The target is putative 2'-deoxynucleoside 5'-phosphate N-hydrolase 1: MRWAIAGQNMSQSGRQDVAIYQQIVTCLKSYGTVLTEHVAFPELELVEKNLNDAEILERDMQWLSKAQVVVAEVTQPSLGVGFEIARAITLNKPVLCLFRPSSGQRLSALIRGSANNRSFFVGNYEQRDDFEKFIQDFMGYCSQKRTV

The starting binder is an antibody Fv: VH: QVQLVQSGAEVKKPGASVKVSCKASGYTFTSYRIHWVRQAPGQGLEWMGTISRNSKWANYAQKFQGRVSMTRDTSTSTVYMELSSLRYEDTAVYYCAREERRYNIKPLSYTFRGLLYWGQGTLVTVSS VL: QSVLTQPASVSGSPGQSITISCTGTSSDVGNLIYASWYQQHPGKAPKLMIYEVSKRPSGVSSRFSGSKSGNTASLTISGLQAEDEADYYCFSIAGTDVYVFGGGTKLTVL

In silico complex, binder last:
Amino acid sequence: MRWAIAGQNMSQSGRQDVAIYQQIVTCLKSYGTVLTEHVAFPELELVEKNLNDAEILERDMQWLSKAQVVVAEVTQPSLGVGFEIARAITLNKPVLCLFRPSSGQRLSALIRGSANNRSFFVGNYEQRDDFEKFIQDFMGYCSQKRTV
Amino acid sequence: QVQLVQSGAEVKKPGASVKVSCKASGYTFTSYRIHWVRQAPGQGLEWMGTISRNSKWANYAQKFQGRVSMTRDTSTSTVYMELSSLRYEDTAVYYCAREERRYNIKPLSYTFRGLLYWGQGTLVTVSS
Amino acid sequence: QSVLTQPASVSGSPGQSITISCTGTSSDVGNLIYASWYQQHPGKAPKLMIYEVSKRPSGVSSRFSGSKSGNTASLTISGLQAEDEADYYCFSIAGTDVYVFGGGTKLTVL
């Protein structure tokens, strides 16, 4: 079963966490097409250099609208990721947020409080095995809900 | 009873390779990661790397990148560490150790709980 | 070189309390919320004494305690005894799937 997946990462963090997000996207690609893959691979960032802010927003909202599920890395605070998560909720997309407590960051109460274990999940990971398991369980759950 | 039993001592020449085994028992082998740690004579503990529970990836300390390979054989519940292009300074006791983890559902999390179970160590001596 | 700095040695008399520090020297070590401590006697495998900063495995004496402040984790041994003479190592996550030991501290009981 192949999914259209919107992967989201902190838009302000530069490159420190790019490797972690690349591993997340690599995991997600075993389940489907990752519509926002360019965020994980720096060589793809050049595509955004030719877009103004409105064009970037328009493209990202179009990808989010086409996605069947959303997986967001939320360790570093990001207004952009928060905006996209709120839009995903409004569009009734299943959401998995991945947060790393050892970072020293504090996850927003708005993100933690959105967890309902039906359509919105928050997984606290430390290692690649952890977020791989959270993704596996999330995708399996979403697959069950698609039965007709 | 969790046990990690390692292969016996080895003597190797410079430039050779060594493959140390670590046989696990007393737990579900695929549920835990194994770490490799070495200790040269009179020196401290040195983390070498870890292999994923599903054998799909491993991470190595940068010092060993390109010389070390870690693998798992689920049919024998055994983890292997192979170190190539051996030098005199690779003389050390090599340990395997099991990563302890805790899964929580409120909130969903996995936490690192240290290395509780260790193999007995394998002395690898590099001499001509 | 280790990104976790420990003193090379510490000493104390029987009955005293001693503290061994472990300080992160780079941002890669993070906030040490999963720091663990290992005791090693000569010729033996390391023994886990403290995990998750301050928790003890079953069978470890309550004389061993751990704490942290900022980027420094500490192991405290109260009521020092002769058998506590050993090498002590801190260990931490230093990135996703990357780990590091401190350089080790030799504890001498005088």

The site centres on target residues 121 to 134, where a strand carrying Asn124 leads through a loop at Gln127 into a helix rich in charged side chains. Antibody residues are marked HC or LC for the heavy or light chain, and unmarked residues belong to the target. Numbering runs sequentially along each chain. Every structure and every gain or loss in binding here is computed, with no experiment to confirm it. Each mutant is built on the baseline, the best design so far, and compared with it.

What happens when we change LC threonine 96 to leucine?

Prediction: The complex is stabilized, and this mutant becomes the baseline. In CDR-L3, threonine lies against Ile20, Gln127 and Arg128. Leucine keeps the first two and trades Arg128 for Phe131, so a larger nonpolar side chain probably suits this partly hydrophobic patch.

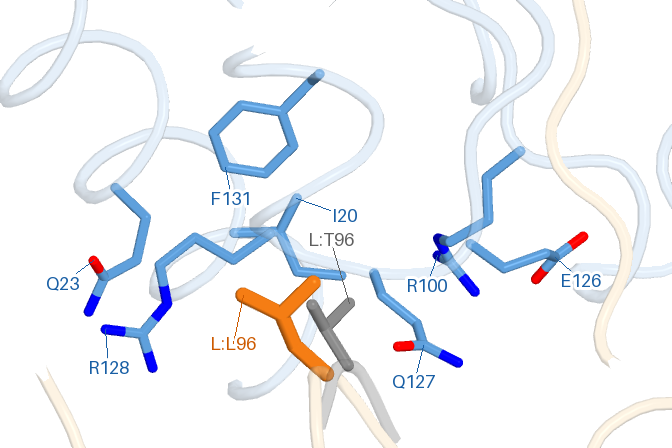
LC threonine 96 (gray) to leucine (orange), with target residues in blue, including Ile20, Gln127 and Phe131. In every panel, a dashed line is a polar contact in that particular model; only those that persist from model to model count as bonds in the text.

How about HC asparagine 59 to aspartate together with LC tyrosine 34 to methionine?

Prediction: The pair destabilizes the complex and is dropped. HC Asp59 gains a salt bridge to Arg128, but LC Met34 gives up the ring's contact with Glu126. Backbone hydrogen bonds from HC Tyr110 to Asn124 and LC Asn31 to Ser102 also vanish. These losses seem to outweigh the new bridge.

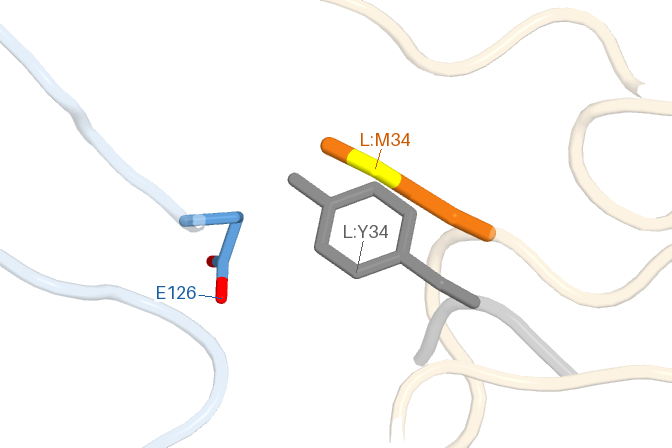
LC tyrosine 34 to methionine, beside Glu126.

What follows from HC serine 109 to valine plus LC glycine 95 to glutamine?

Prediction: Destabilization is severe, so the baseline stands. The serine only grazes Asn124 and Phe134, as the glycine does Gln16. The mutant cannot be placed reliably on the target, leaving no contacts to explain the result.

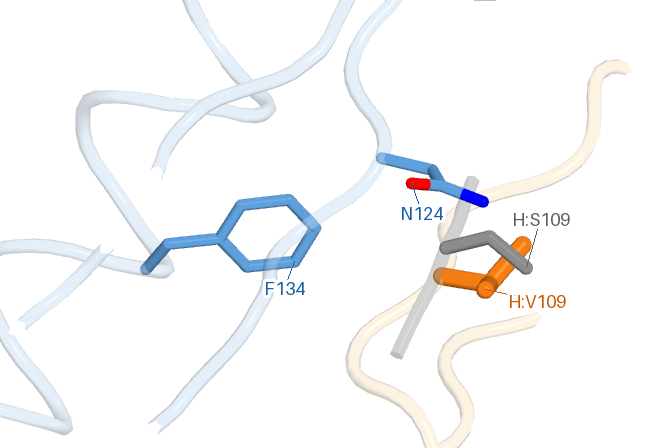
HC serine 109 to valine, with Asn124 and Phe134.

What if we change HC arginine 33 to tyrosine and HC proline 107 to threonine?

Prediction: Together they stabilize the complex, and both are kept. In CDR-H1, tyrosine replaces a salt bridge to Asp129 with hydrogen bonding and packing, while still engaging Gln127. In CDR-H3, HC Thr107 makes a backbone hydrogen bond to Asn124, which proline hardly reaches. Elsewhere, HC Lys56 gains a salt bridge to Glu132 and HC Arg101 loses one to Asp129. Either change could carry the benefit.

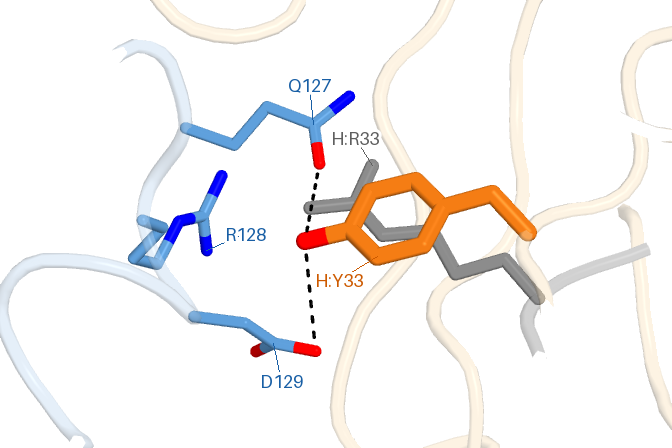
HC arginine 33 to tyrosine, with Gln127, Arg128 and Asp129.

Does changing HC arginine 101 to lysine matter?

Prediction: It stabilizes the complex and joins the baseline. Lysine preserves the hydrogen bond to Gln127 and the salt bridge to Asp130, but no longer packs against Gln127. Its smaller charged group may fit more easily, though the contacts show no obvious gain.

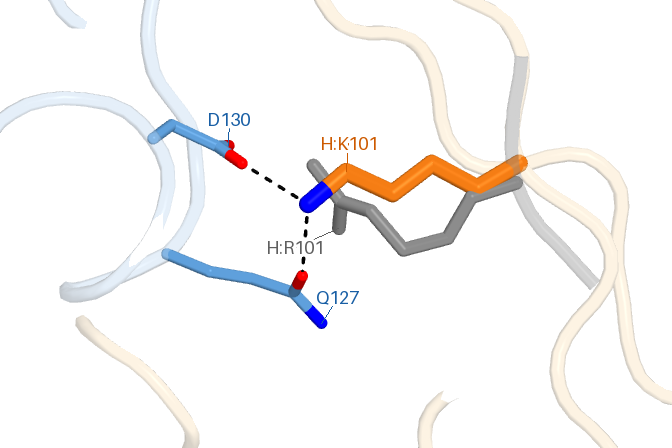
HC arginine 101 to lysine, with Gln127 and Asp130.

Further along CDR-H3, what does HC leucine 108 to tyrosine do?

Prediction: The complex is destabilized, so leucine stays. Leucine nestles against Phe121, Val122 and Phe134. Tyrosine retains backbone pairing with Asn124 but leaves that cluster to touch and hydrogen-bond with Asn117. A polar contact is apparently poor compensation for hydrophobic packing.

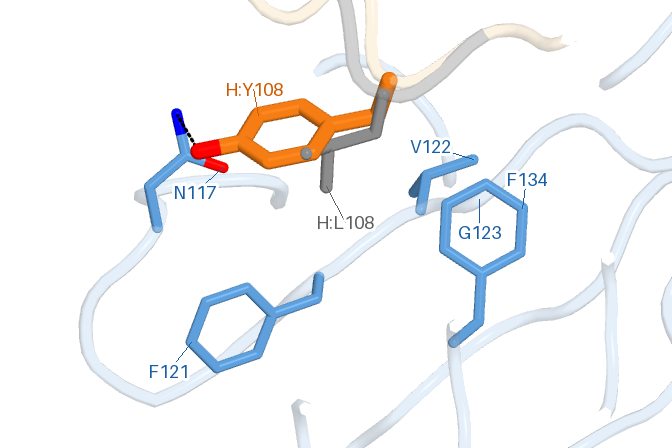
HC leucine 108 to tyrosine, among Asn117, Phe121, Val122 and Phe134.

Where do HC serine 55 to alanine and LC leucine 96 to isoleucine take us?

Prediction: Stability is about the same, and neither is adopted. HC position 55 has no lasting target contact with either side chain. LC Ile96 still meets Ile20, Tyr125 and Gln127, exchanging Phe131 for Arg100, which suggests that either aliphatic shape can serve.

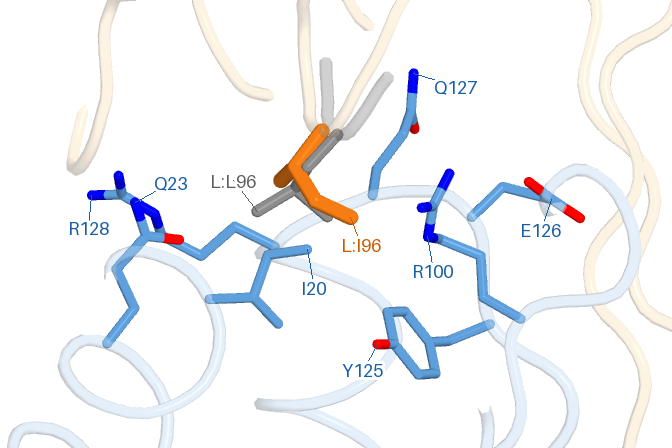
LC leucine 96 to isoleucine, near Ile20, Arg100, Tyr125 and Gln127.

What would you expect from HC serine 109 to glutamine with LC tyrosine 99 to isoleucine?

Prediction: These changes destabilize the complex and are discarded. Glutamine bonds to the Val122 backbone in place of Asn124, and HC Thr107 and HC Leu108 lose their backbone bonds to Asn124. Isoleucine cannot supply tyrosine's hydrogen bond to Gln127. New contacts from HC Tyr103 to Lys133 and Asp137 seem insufficient, and either change may be responsible.

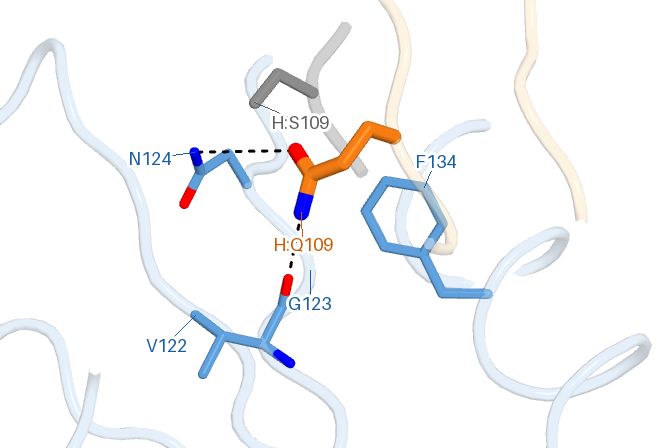
HC serine 109 to glutamine, with Val122, Gly123, Asn124 and Phe134.

What is the effect of HC tyrosine 110 to phenylalanine?

Prediction: The complex is about as stable as before, and the baseline keeps tyrosine. Both residues pair with the Asn124 backbone and rest on Asp130 and Phe134, with phenylalanine also touching Lys133. The hydroxyl appears dispensable.

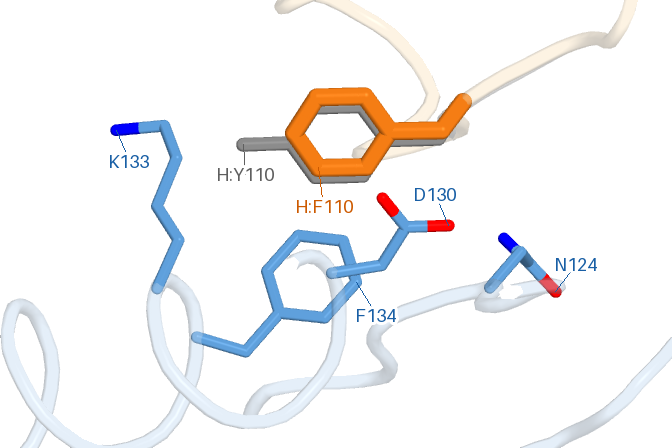
HC tyrosine 110 to phenylalanine, with Asn124, Asp130, Lys133 and Phe134.

In CDR-L1, how does LC isoleucine 33 to leucine fare?

Prediction: The change is essentially neutral and is not kept. Leucine holds on to Pro101 but loses Ser102, so that particular contact probably contributes little.

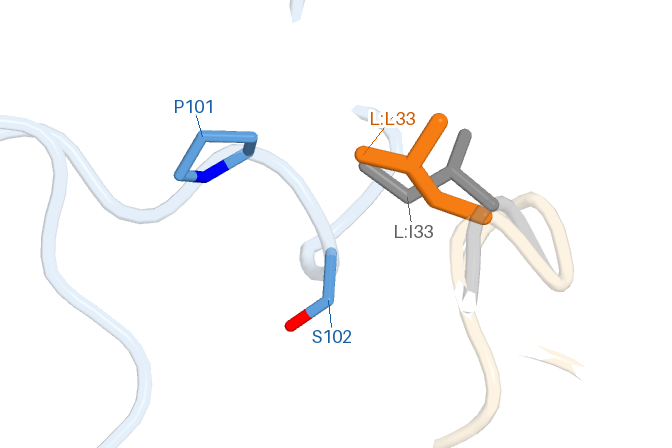
LC isoleucine 33 to leucine, beside Pro101 and Ser102.

What comes of HC arginine 53 to isoleucine combined with HC arginine 102 to glycine?

Prediction: The combination stabilizes the complex, giving a new baseline. HC Arg53 only brushes Asp129, HC Arg102 has no persistent partner on the target, and neither replacement finds one. Direct contacts do not explain the gain, which might involve loop shape or overall charge.

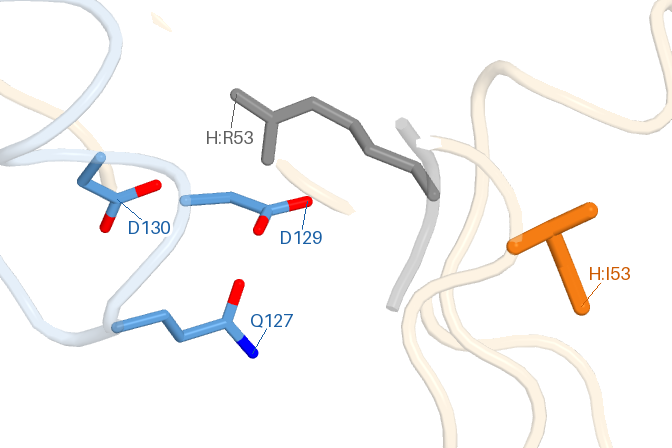
HC arginine 53 to isoleucine, with Gln127, Asp129 and Asp130.

And HC serine 31 to aspartate alongside HC glutamate 100 to aspartate?

Prediction: Stability hardly moves, and the baseline remains. Neither position engages the target steadily, before or after. HC Tyr33 picks up a hydrogen bond to the Arg128 backbone without evident benefit.

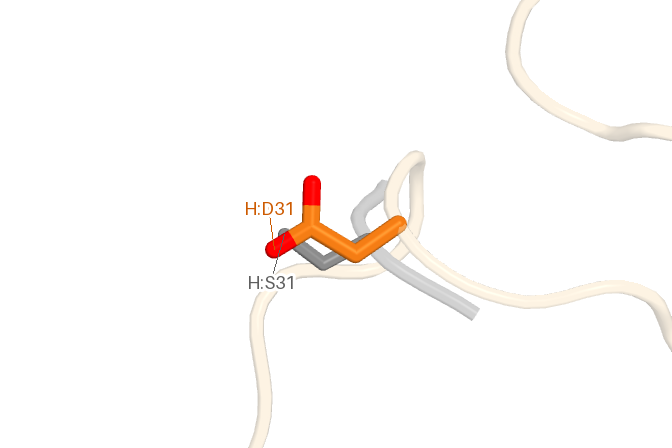
HC serine 31 to aspartate, with no target residue near enough to show.

Back in CDR-L3, what about LC aspartate 97 to serine?

Prediction: This strongly destabilizes the complex, so aspartate is retained. Aspartate lies against Gln127 and hydrogen-bonds to the Arg128 backbone, whereas the shorter serine merely skims the region. The antibody shifts, and HC Lys101 loses its bond to Gln127. The carboxylate probably helps hold both chains in position.

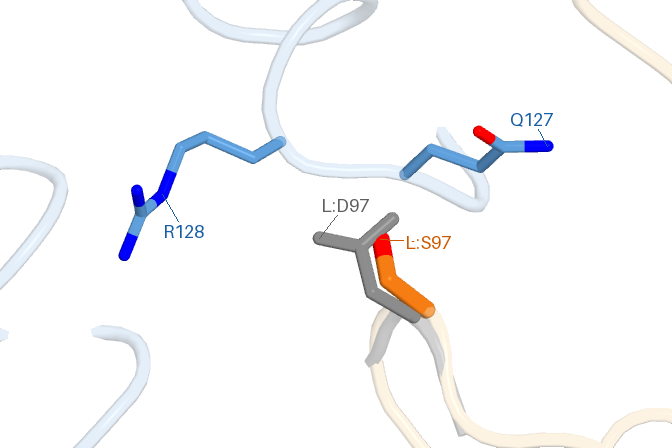
LC aspartate 97 to serine, with Gln127 and Arg128.

How does the complex respond to HC serine 55 to glutamate and LC glycine 95 to isoleucine?

Prediction: It is greatly destabilized, and both changes are set aside. In the current baseline, HC Ser55 hydrogen-bonds to Asp129. Glutamate puts negative charge beside Asp129 and Glu132, and HC Tyr33 loses its bond to the Asp129 backbone. LC Ile95 presses against Gln16. Repulsion is plausible, but so is a need for glycine's small size or flexibility, since both mutants replacing LC Gly95 fare very poorly.

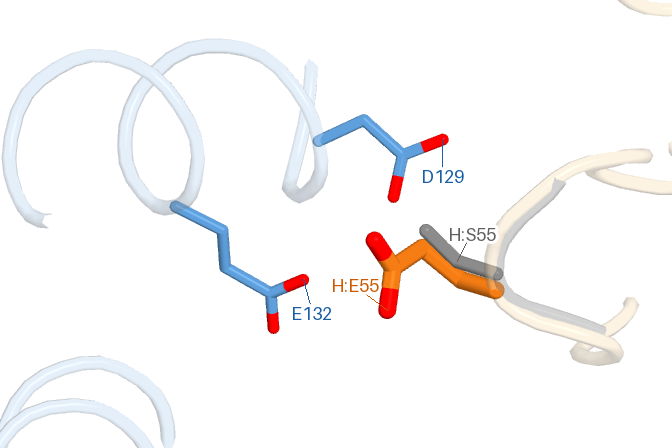
HC serine 55 to glutamate, near Asp129 and Glu132.

What happens with HC tyrosine 103 to serine?

Prediction: A large destabilization follows, and tyrosine stays. Its ring leans on Phe134, while serine makes no sustained target contact. The ring likely helps cover this hydrophobic surface and may also support the shape of CDR-H3.

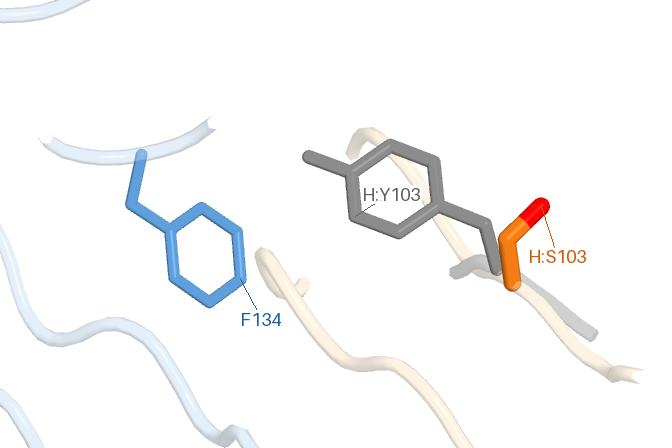
HC tyrosine 103 to serine, beside Phe134.

The best design carries LC Leu96 with HC Tyr33, HC Ile53, HC Lys101, HC Gly102 and HC Thr107. This set of changes is predicted to stabilize the complex greatly relative to the start, with a confidently modelled interface.

Its sequence is: VH: QVQLVQSGAEVKKPGASVKVSCKASGYTFTSYYIHWVRQAPGQGLEWMGTISINSKWANYAQKFQGRVSMTRDTSTSTVYMELSSLRYEDTAVYYCAREEKGYNIKTLSYTFRGLLYWGQGTLVTVSS VL: QSVLTQPASVSGSPGQSITISCTGTSSDVGNLIYASWYQQHPGKAPKLMIYEVSKRPSGVSSRFSGSKSGNTASLTISGLQAEDEADYYCFSIAGLDVYVFGGGTKLTVL

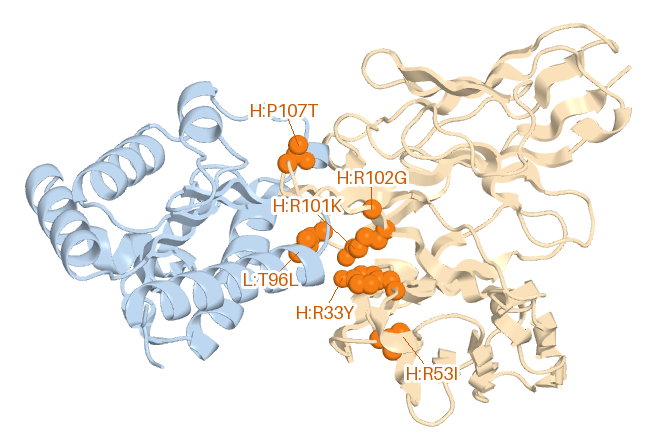
The whole final complex, with the target pale blue, the binder pale orange and the changed side chains as orange spheres.

What, then, does this target want? The predictions favor nonpolar cover on two patches: leucine or isoleucine at LC 96 against Ile20 and Tyr125, and HC Leu108 with aromatic rings at HC 103 and HC 110 around Phe134. They also favor keeping HC 107 to 110 hydrogen-bonded to Asn124, largely through the backbone.

Around Gln127, the favored design offers polar partners in HC Glu99, HC Lys101 and LC Tyr99, with LC Asp97 holding the Arg128 backbone. HC Lys101 also pairs with Asp130, while Asp129 takes neutral hydrogen bonds from HC Tyr33, HC Ser52 and HC Ser55.

The predictions argue against serine at LC 97 or HC 103, and against tyrosine at HC 108. With less certainty, because those changes come in pairs, they discourage negative charge at HC 55, bulk at LC 95 or HC 109, and the loss of LC Tyr34 or LC Tyr99.